Engineer: What surface does this 90-residue minibinder cover? Its target is the probable Fe(2+)-trafficking protein of Buchnera aphidicola subsp. Baizongia pistaciae.

Target sequence: MNKKNDINRKIFCNFFKKYEEGLTYIPYPGLLGHKIYNEISKLAWNKWILQQTIIINEKKMNMLNKNDQKKIENYMIKFLFKNKQQL

Starting binder: SKEEAKEQAEIEAIYQLELIKINAKGAFKQFLKGKGPKGPLKMHQKYLKAVKKLYKRFKNSKIKRLRKALKALIKMLKAQIKVLKKRVAQ

This is the structural model for those sequences.
């Protein structure tokens, strides 16, 4: 049953504005990836993954295209860090 | 450092594999709903080529999740391409 200490990692989630379980790995490259690892909970990241799939399919984005990858990154930043309720 | 750059490339590869998986699954789902086979087949072959390139680069990565994602996605793409080719042959 002991799963090592990584499952007890709690962080203050910027998305939910409260302490939640964090990710056990860095989910995205670069400085943004570290920011997500430190500030976004596992639950919030999973919500983004569901939204990402919807966006890619609805807008018919080609993930071999770097411009489309950049657009997805912009949606990610808005979803995770730009709370819609704040607006 | 070279170690930091390699780790960043591995993280990027994992994320790129997830994006390719989304594209391949979406296109295959549309094919199963009756979309013609020629468009999805060509793109699936491009997806497989891209993933095989990542496999060649990262097959011995220390990151287990990356090795598993590479193998799983290649298997999935090959299976989907087999189905797509069967429809074109008809």
């Amino acid at each position: 049953m002991n799963k090592k200490n990584d499952i007890n990692r709690k962080i203050f989630c910027n998305f939910f504005k409260k302490y939640e379980e964090g990710l056990t790995y860095i989910p995205y490259p670069g400085l943004l990836g570290h920011k997500i690892y430190n500030e976004i909970s596992k639950l919030a990241w999973n919500k983004w993954i569901l939204q990402q799939t919807i966006i890619i399919n609805e807008k018919k984005m080609n993930m071999l295209n770097k411009n489309d990858q950049k657009k997805i990154e912009n949606y990610m930043i808005k979803f995770l860090f730009k709370n819609k309720q704040q607006l | 450092s070279k170690e930091e750059a390699k780790e960043q490339a591995e993280i990027e590869a994992i994320y790129q594999l997830e994006l390719i998986k989304i594209n391949a699954k979406g296109a295959f789902k549309q094919f199963l709903k009756g979309k013609g086979p020629k468009g999805p087949l060509k793109m699936h072959q491009k997806y497989l080529k891209a993933v095989k390139k990542l496999y060649k680069r990262f097959k011995n990565s220390k990151i287990k999740r990356l090795r598993k994602a590479l193998k799983a996605l290649i298997k999935m793409l090959k299976a989907q391409i087999k189905v797509l080719k069967k429809r074109v042959a008809q």

Analyst: It covers two target loops, around Y28 and M63, and the helical face bearing Q52 and I56, mostly using its own first helix. The structures and binding effects we're discussing are all computed, not measured.

Engineer: Does E12→A + Y15→K + A27→G in the binder do anything to binding?

Analyst: Yes, predicted binding is far weaker. Originally E12 touches target P29, while Y15 lies against target Y28 and M76 and hydrogen-bonds to Q52. The mutant can't be placed reliably, so no single change can be blamed.

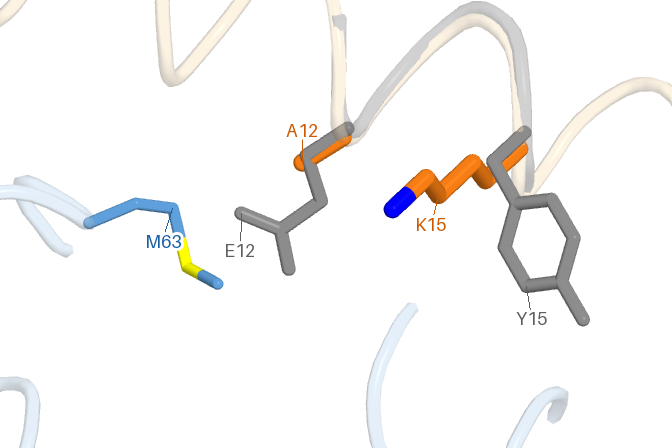
Y15→K + E12→A near target M63, with the old binder overlaid on the new pose, old side chains gray, new ones orange and target residues blue. The close-ups each come from a single predicted structure, whose polar contacts are dashed; a bond that most other predictions lack is treated as absent in the text.

Engineer: Tell me whether E12→G + Y15→H + M43→Q affects binding.

Analyst: It doesn't appear to in the prediction. G12 only grazes target P29, but H15 keeps a ring against target Y28, and Q43 hydrogen-bonds to target N62. Gains may offset losses.

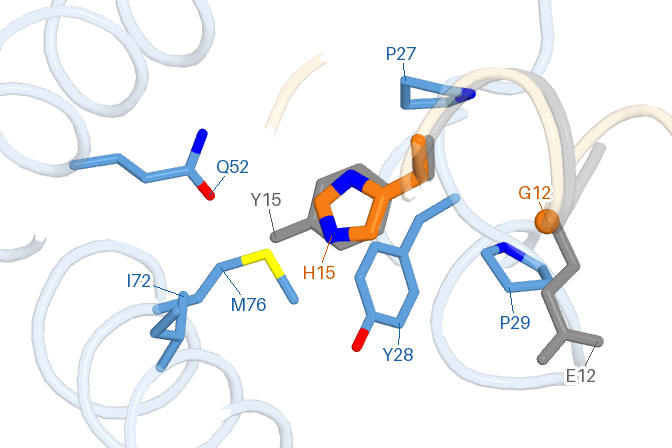
Y15→H + E12→G beside target Y28, P29 and Q52.

Engineer: Suppose someone swaps in I20→V + M43→T + Y47→F. Is that an upgrade?

Analyst: No, a large predicted downgrade, with no dependable placement. Binder I20 and Y47 originally rest against target L64, and M43 brushes it. Trimming them together may dismantle that leucine's seat.

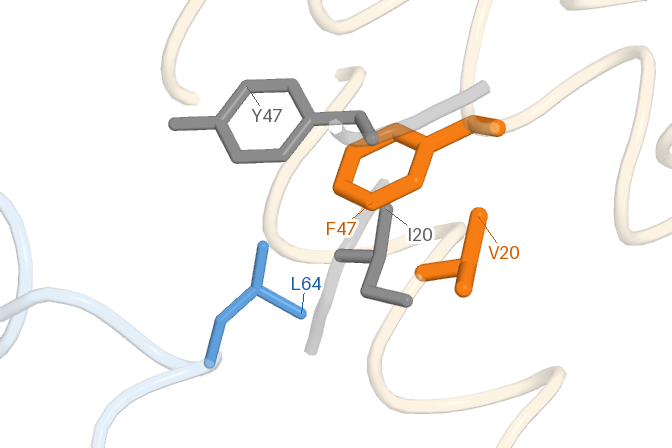
I20→V + Y47→F around target L64.

Engineer: Does I11→V + L19→M + K46→L do anything?

Analyst: Yes, it weakens modelled binding. The shorter V11 keeps target Y28 and P29 but loses I26, while M19 adds target Q52 and position 46 stays peripheral. The lost hydrophobic contact is a plausible cause, though it isn't isolated.

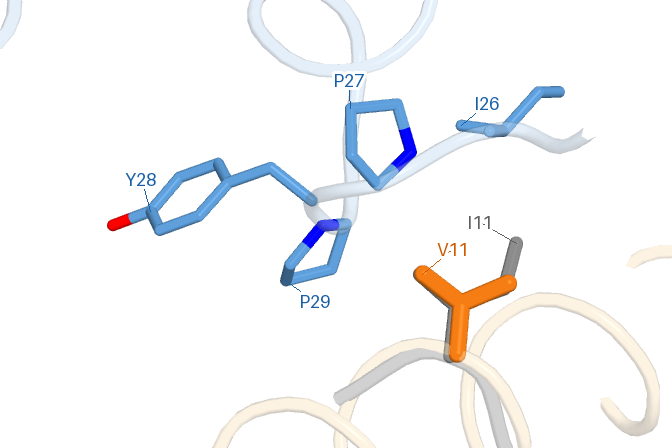
I11→V beside target I26, Y28 and P29.

Engineer: Tell me whether Y15→L + Q16→T + N23→Y matters.

Analyst: It seems to: predicted binding falls sharply. L15 cannot hydrogen-bond to target Q52, and T16 makes no lasting contact. Y23 leans on target I56 and M61, giving up asparagine's bonds to the target backbone at M61 and M63. Those polar losses may contribute.

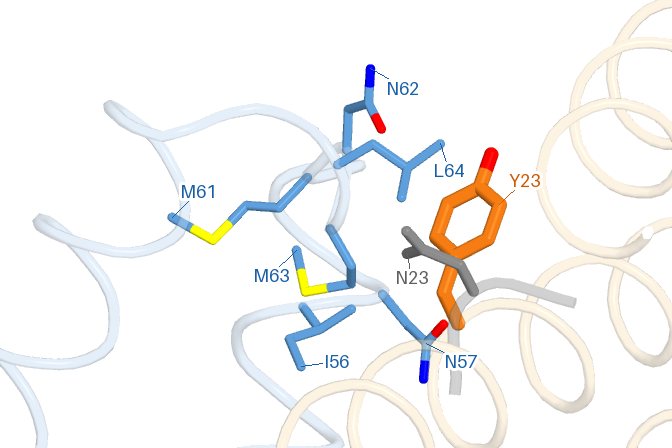
N23→Y near target I56, M61 and M63.

Engineer: Would L19→W alone be an upgrade?

Analyst: Yes, a predicted upgrade, and it becomes the current lead. Leucine touches target M63; tryptophan also reaches Q69 and I72 and hydrogen-bonds to Q52. Its broad ring and NH seem suited to this partly polar patch. Binder Y15 also gains contact with target W45 and W48.

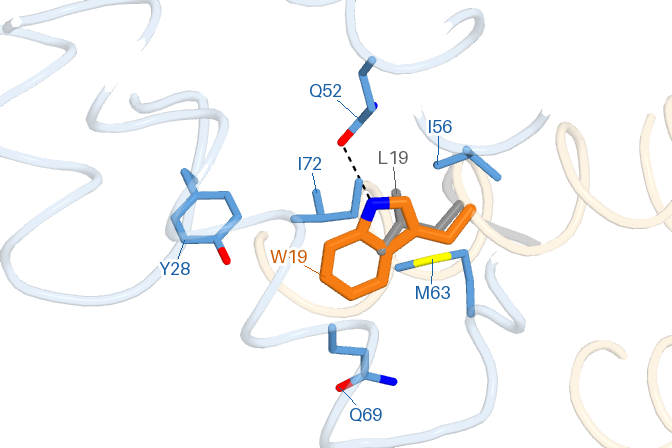
L19→W among target Q52, M63, Q69 and I72.

Engineer: Does Y15→K + E18→K + N23→A do anything to that lead?

Analyst: Yes, it greatly weakens computed binding. K15 forms a salt bridge with target E73 but loses tyrosine's hydrogen bonds to target W48 and Q52. The binder shifts, and its I11 leaves target I26 and Y28. The new charge pair apparently can't compensate.

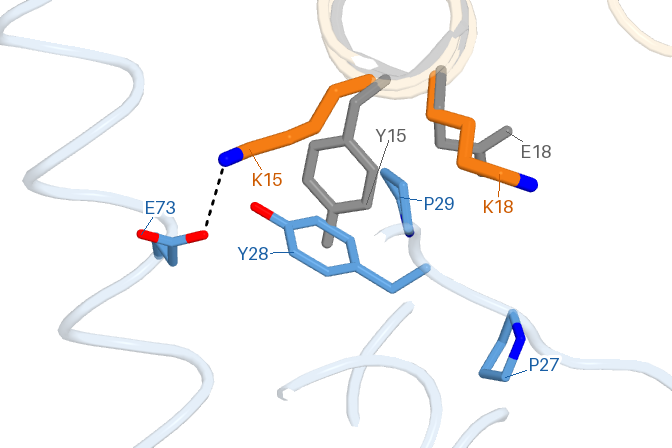
Y15→K + E18→K near target P27, Y28 and E73, with the old binder overlaid on the new pose.

Engineer: Tell me whether E12→A + N23→A affects binding.

Analyst: It seems to: predicted binding improves slightly, making this the current lead. A12 still meets target P29. A23 gives up its backbone bonds, but binder Q16 now hydrogen-bonds to target Q69 and the M63 backbone, perhaps replacing them.

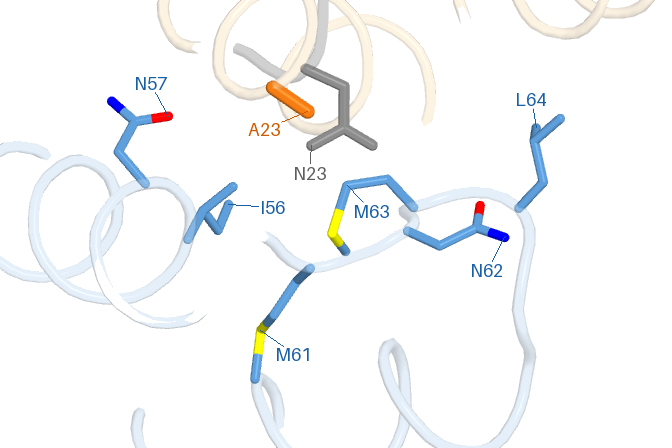
N23→A near target I56, M61 and M63.

Engineer: Suppose Q8→P + E10→M + A23→T goes in. An upgrade?

Analyst: No, a steep downgrade in the model. P8 loses glutamine's bond to the target's G30 backbone, T23 presses on target I56, and M10 stays uninvolved. The binder shifts, again pulling I11 off target I26 and Y28. Proline may distort the helix, though it isn't tested alone.

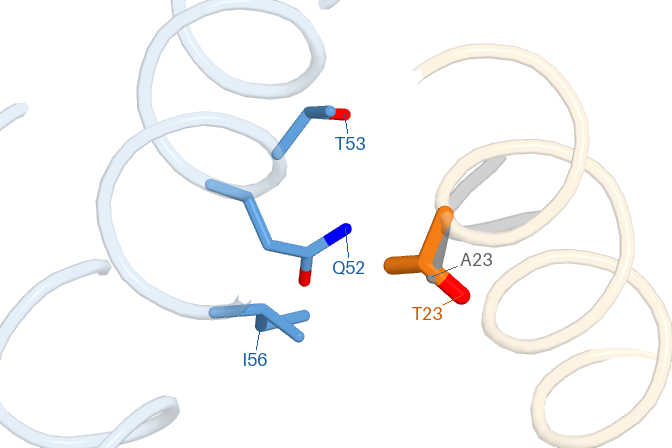
A23→T near target T53 and I56, with the old binder overlaid on the new pose.

Engineer: Does A12→K + Q16→W + W19→L do anything?

Analyst: Yes, it weakens predicted binding. K12 still touches target P29. W16 keeps the bond to target M63's backbone but loses Q69, while L19 gives up target Q69, I72 and the Q52 hydrogen bond. Either position's losses could matter.

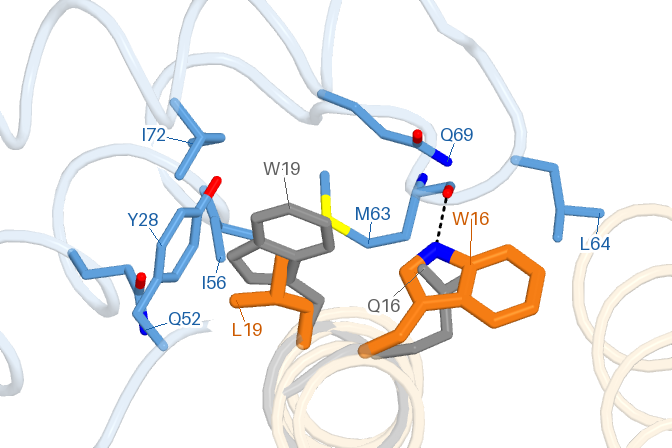
W19→L + Q16→W among target Q52, M63, L64 and Q69.

Engineer: Tell me whether Y15→H + W19→L + Q30→R makes a difference.

Analyst: It seems to: modelled binding improves slightly, and this becomes the current lead. H15 and L19 lose hydrogen bonds but retain contact with target Y28, Q52 and M63. Where Q30 has no stable partner, R30 hydrogen-bonds to target N57's side chain and backbone, and lies along K60 despite their like charges. That added reach may outweigh the losses.

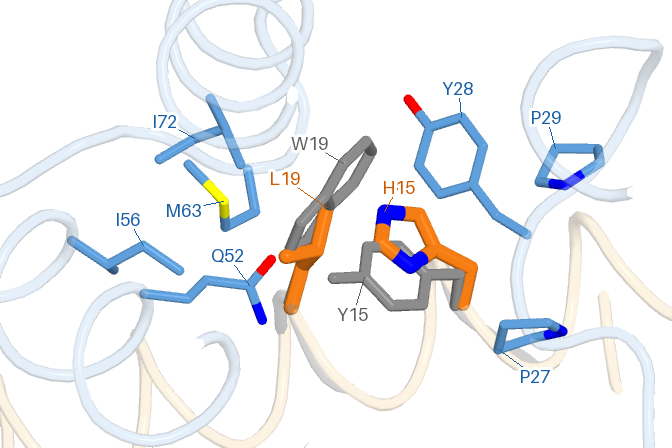
Y15→H + W19→L beside target Y28, Q52 and M63.

Engineer: Would A12→W + H15→F + R30→Q be an upgrade?

Analyst: No, a large predicted downgrade. W12 spreads across target Y28, P29 and Q69, and F15 adds target W45. But Q30 loses target N57 and K60, and binder Q16 loses its bond to Q69. Extra aromatic contact apparently doesn't repay that.

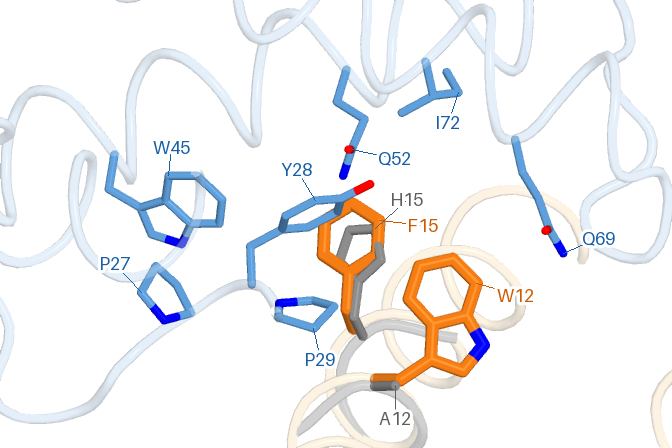
H15→F + A12→W near target Y28, P29, W45 and Q69.

Engineer: Does E10→Y do anything at all?

Analyst: Not really, it's predicted to be neutral. Unlike glutamate, tyrosine touches target M1 and bonds to its backbone, but binder L19 loses target Q52. A chain end may offer little anchorage.

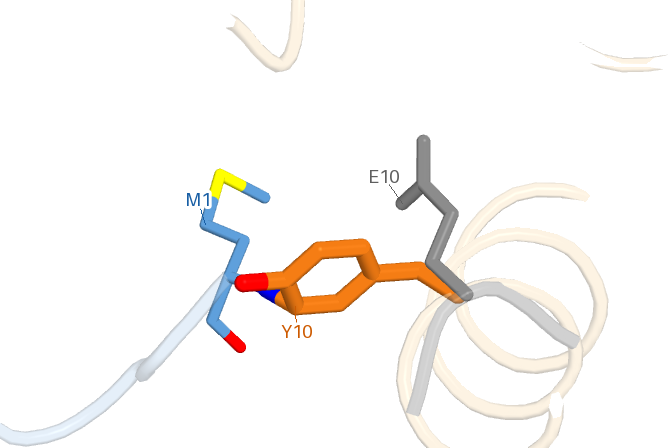
E10→Y beside target M1.

Engineer: Tell me whether S1→N + H15→Y + I63→S affects binding.

Analyst: Not appreciably, in the model. Y15 adds target W45, M76 and a hydrogen bond to Q52, while binder R30 loses its bond to target N57's backbone, possibly an even trade. Neither changed loop residue engages the target.

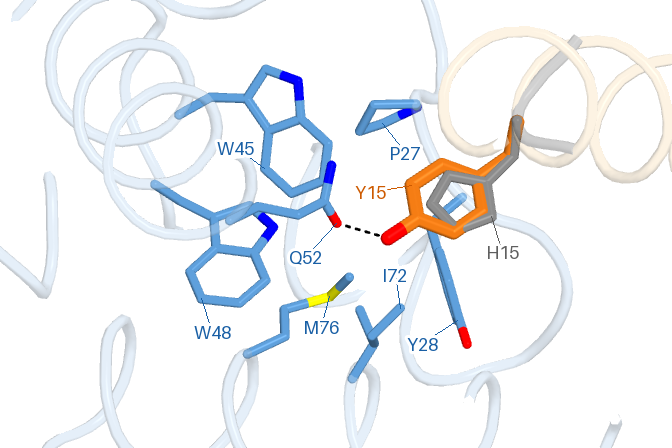
H15→Y among target Y28, W45, Q52 and M76.

Engineer: Suppose someone swaps in Q16→H. An upgrade?

Analyst: No, the prediction is more of a wash. Histidine keeps the bond to target M63's backbone and drops the one to Q69, suggesting the latter is dispensable.

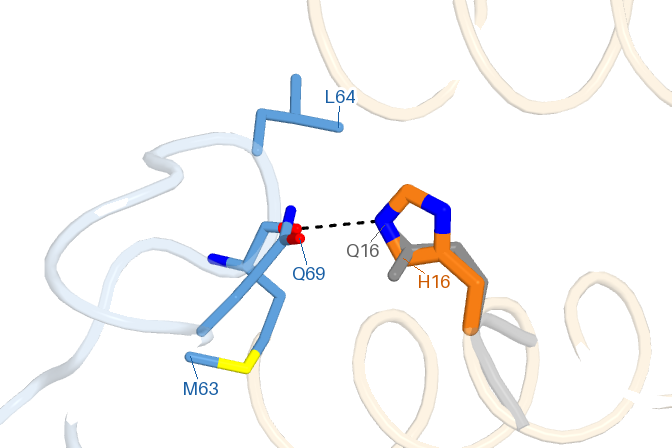
Q16→H near target M63, L64 and Q69.

Engineer: Does E7→L + M43→Q do anything?

Analyst: Not really, computed binding is about level. L7 merely brushes target M1. Q43 exchanges methionine's contact with target N62 and L64 for a hydrogen bond to N62, perhaps of similar value.

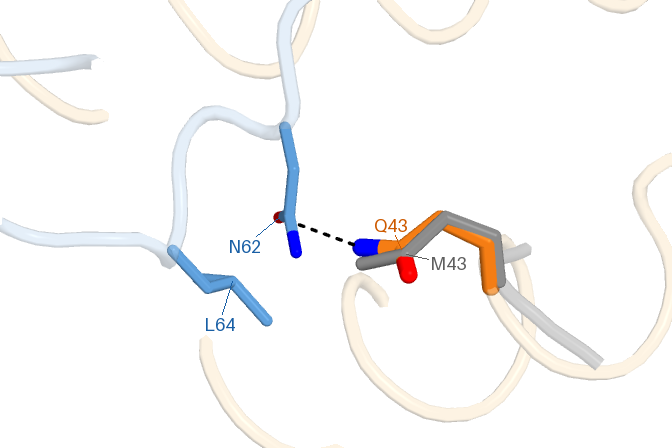
M43→Q beside target N62 and L64.

Engineer: Tell me whether Q8→F affects binding.

Analyst: It isn't predicted to. Phenylalanine rests on target P29 and G30, which seems to compensate for glutamine's lost bond to the G30 backbone.

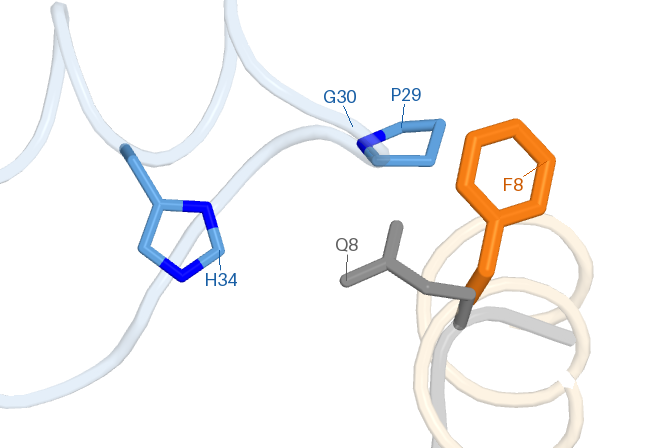
Q8→F near target P29, G30 and H34.

Engineer: Which mutant comes out best overall?

Analyst: The current lead, which differs from the start by E12→A + Y15→H + N23→A + Q30→R, with position 19 back at leucine. Its predicted binding is far better than the start's, and its interface is modelled with confidence.

Final binder: SKEEAKEQAEIAAIHQLELIKIAAKGAFKRFLKGKGPKGPLKMHQKYLKAVKKLYKRFKNSKIKRLRKALKALIKMLKAQIKVLKKRVAQ

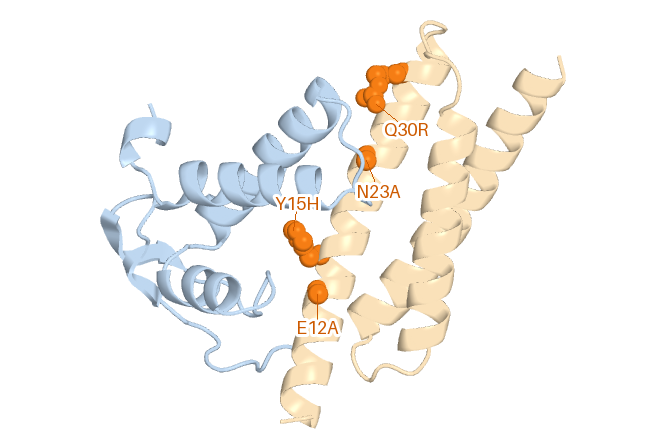
The final complex, with the target pale blue, the binder pale orange and side chains that differ from the start as orange spheres.

Engineer: So what does this target want from a binder?

Analyst: The predictions favor a helix spanning both target loops. Against target I26, Y28 and P29, they favor isoleucine at binder position 11, histidine or tyrosine at 15, and a small residue at 12. Position 8 accepts glutamine or phenylalanine.

In the middle, they favor glutamine or histidine at 16 to bond with target M63's backbone, and a hydrophobic residue at 19. Tryptophan helps there as a lone change, while leucine serves alongside H15 and R30. Binder I22 covers target T53 and I56, alanine suffices at 23, and arginine at 30 reaches target N57. From the second helix, M43, Y47 and A50 cradle target L64.

They disfavor mutants carrying lysine or leucine at 15, proline at 8, tryptophan at 12, or several trimmed side chains around target L64, though each warning comes from combined changes. Extra contacts alone don't ensure better predicted binding, especially when established ones are lost.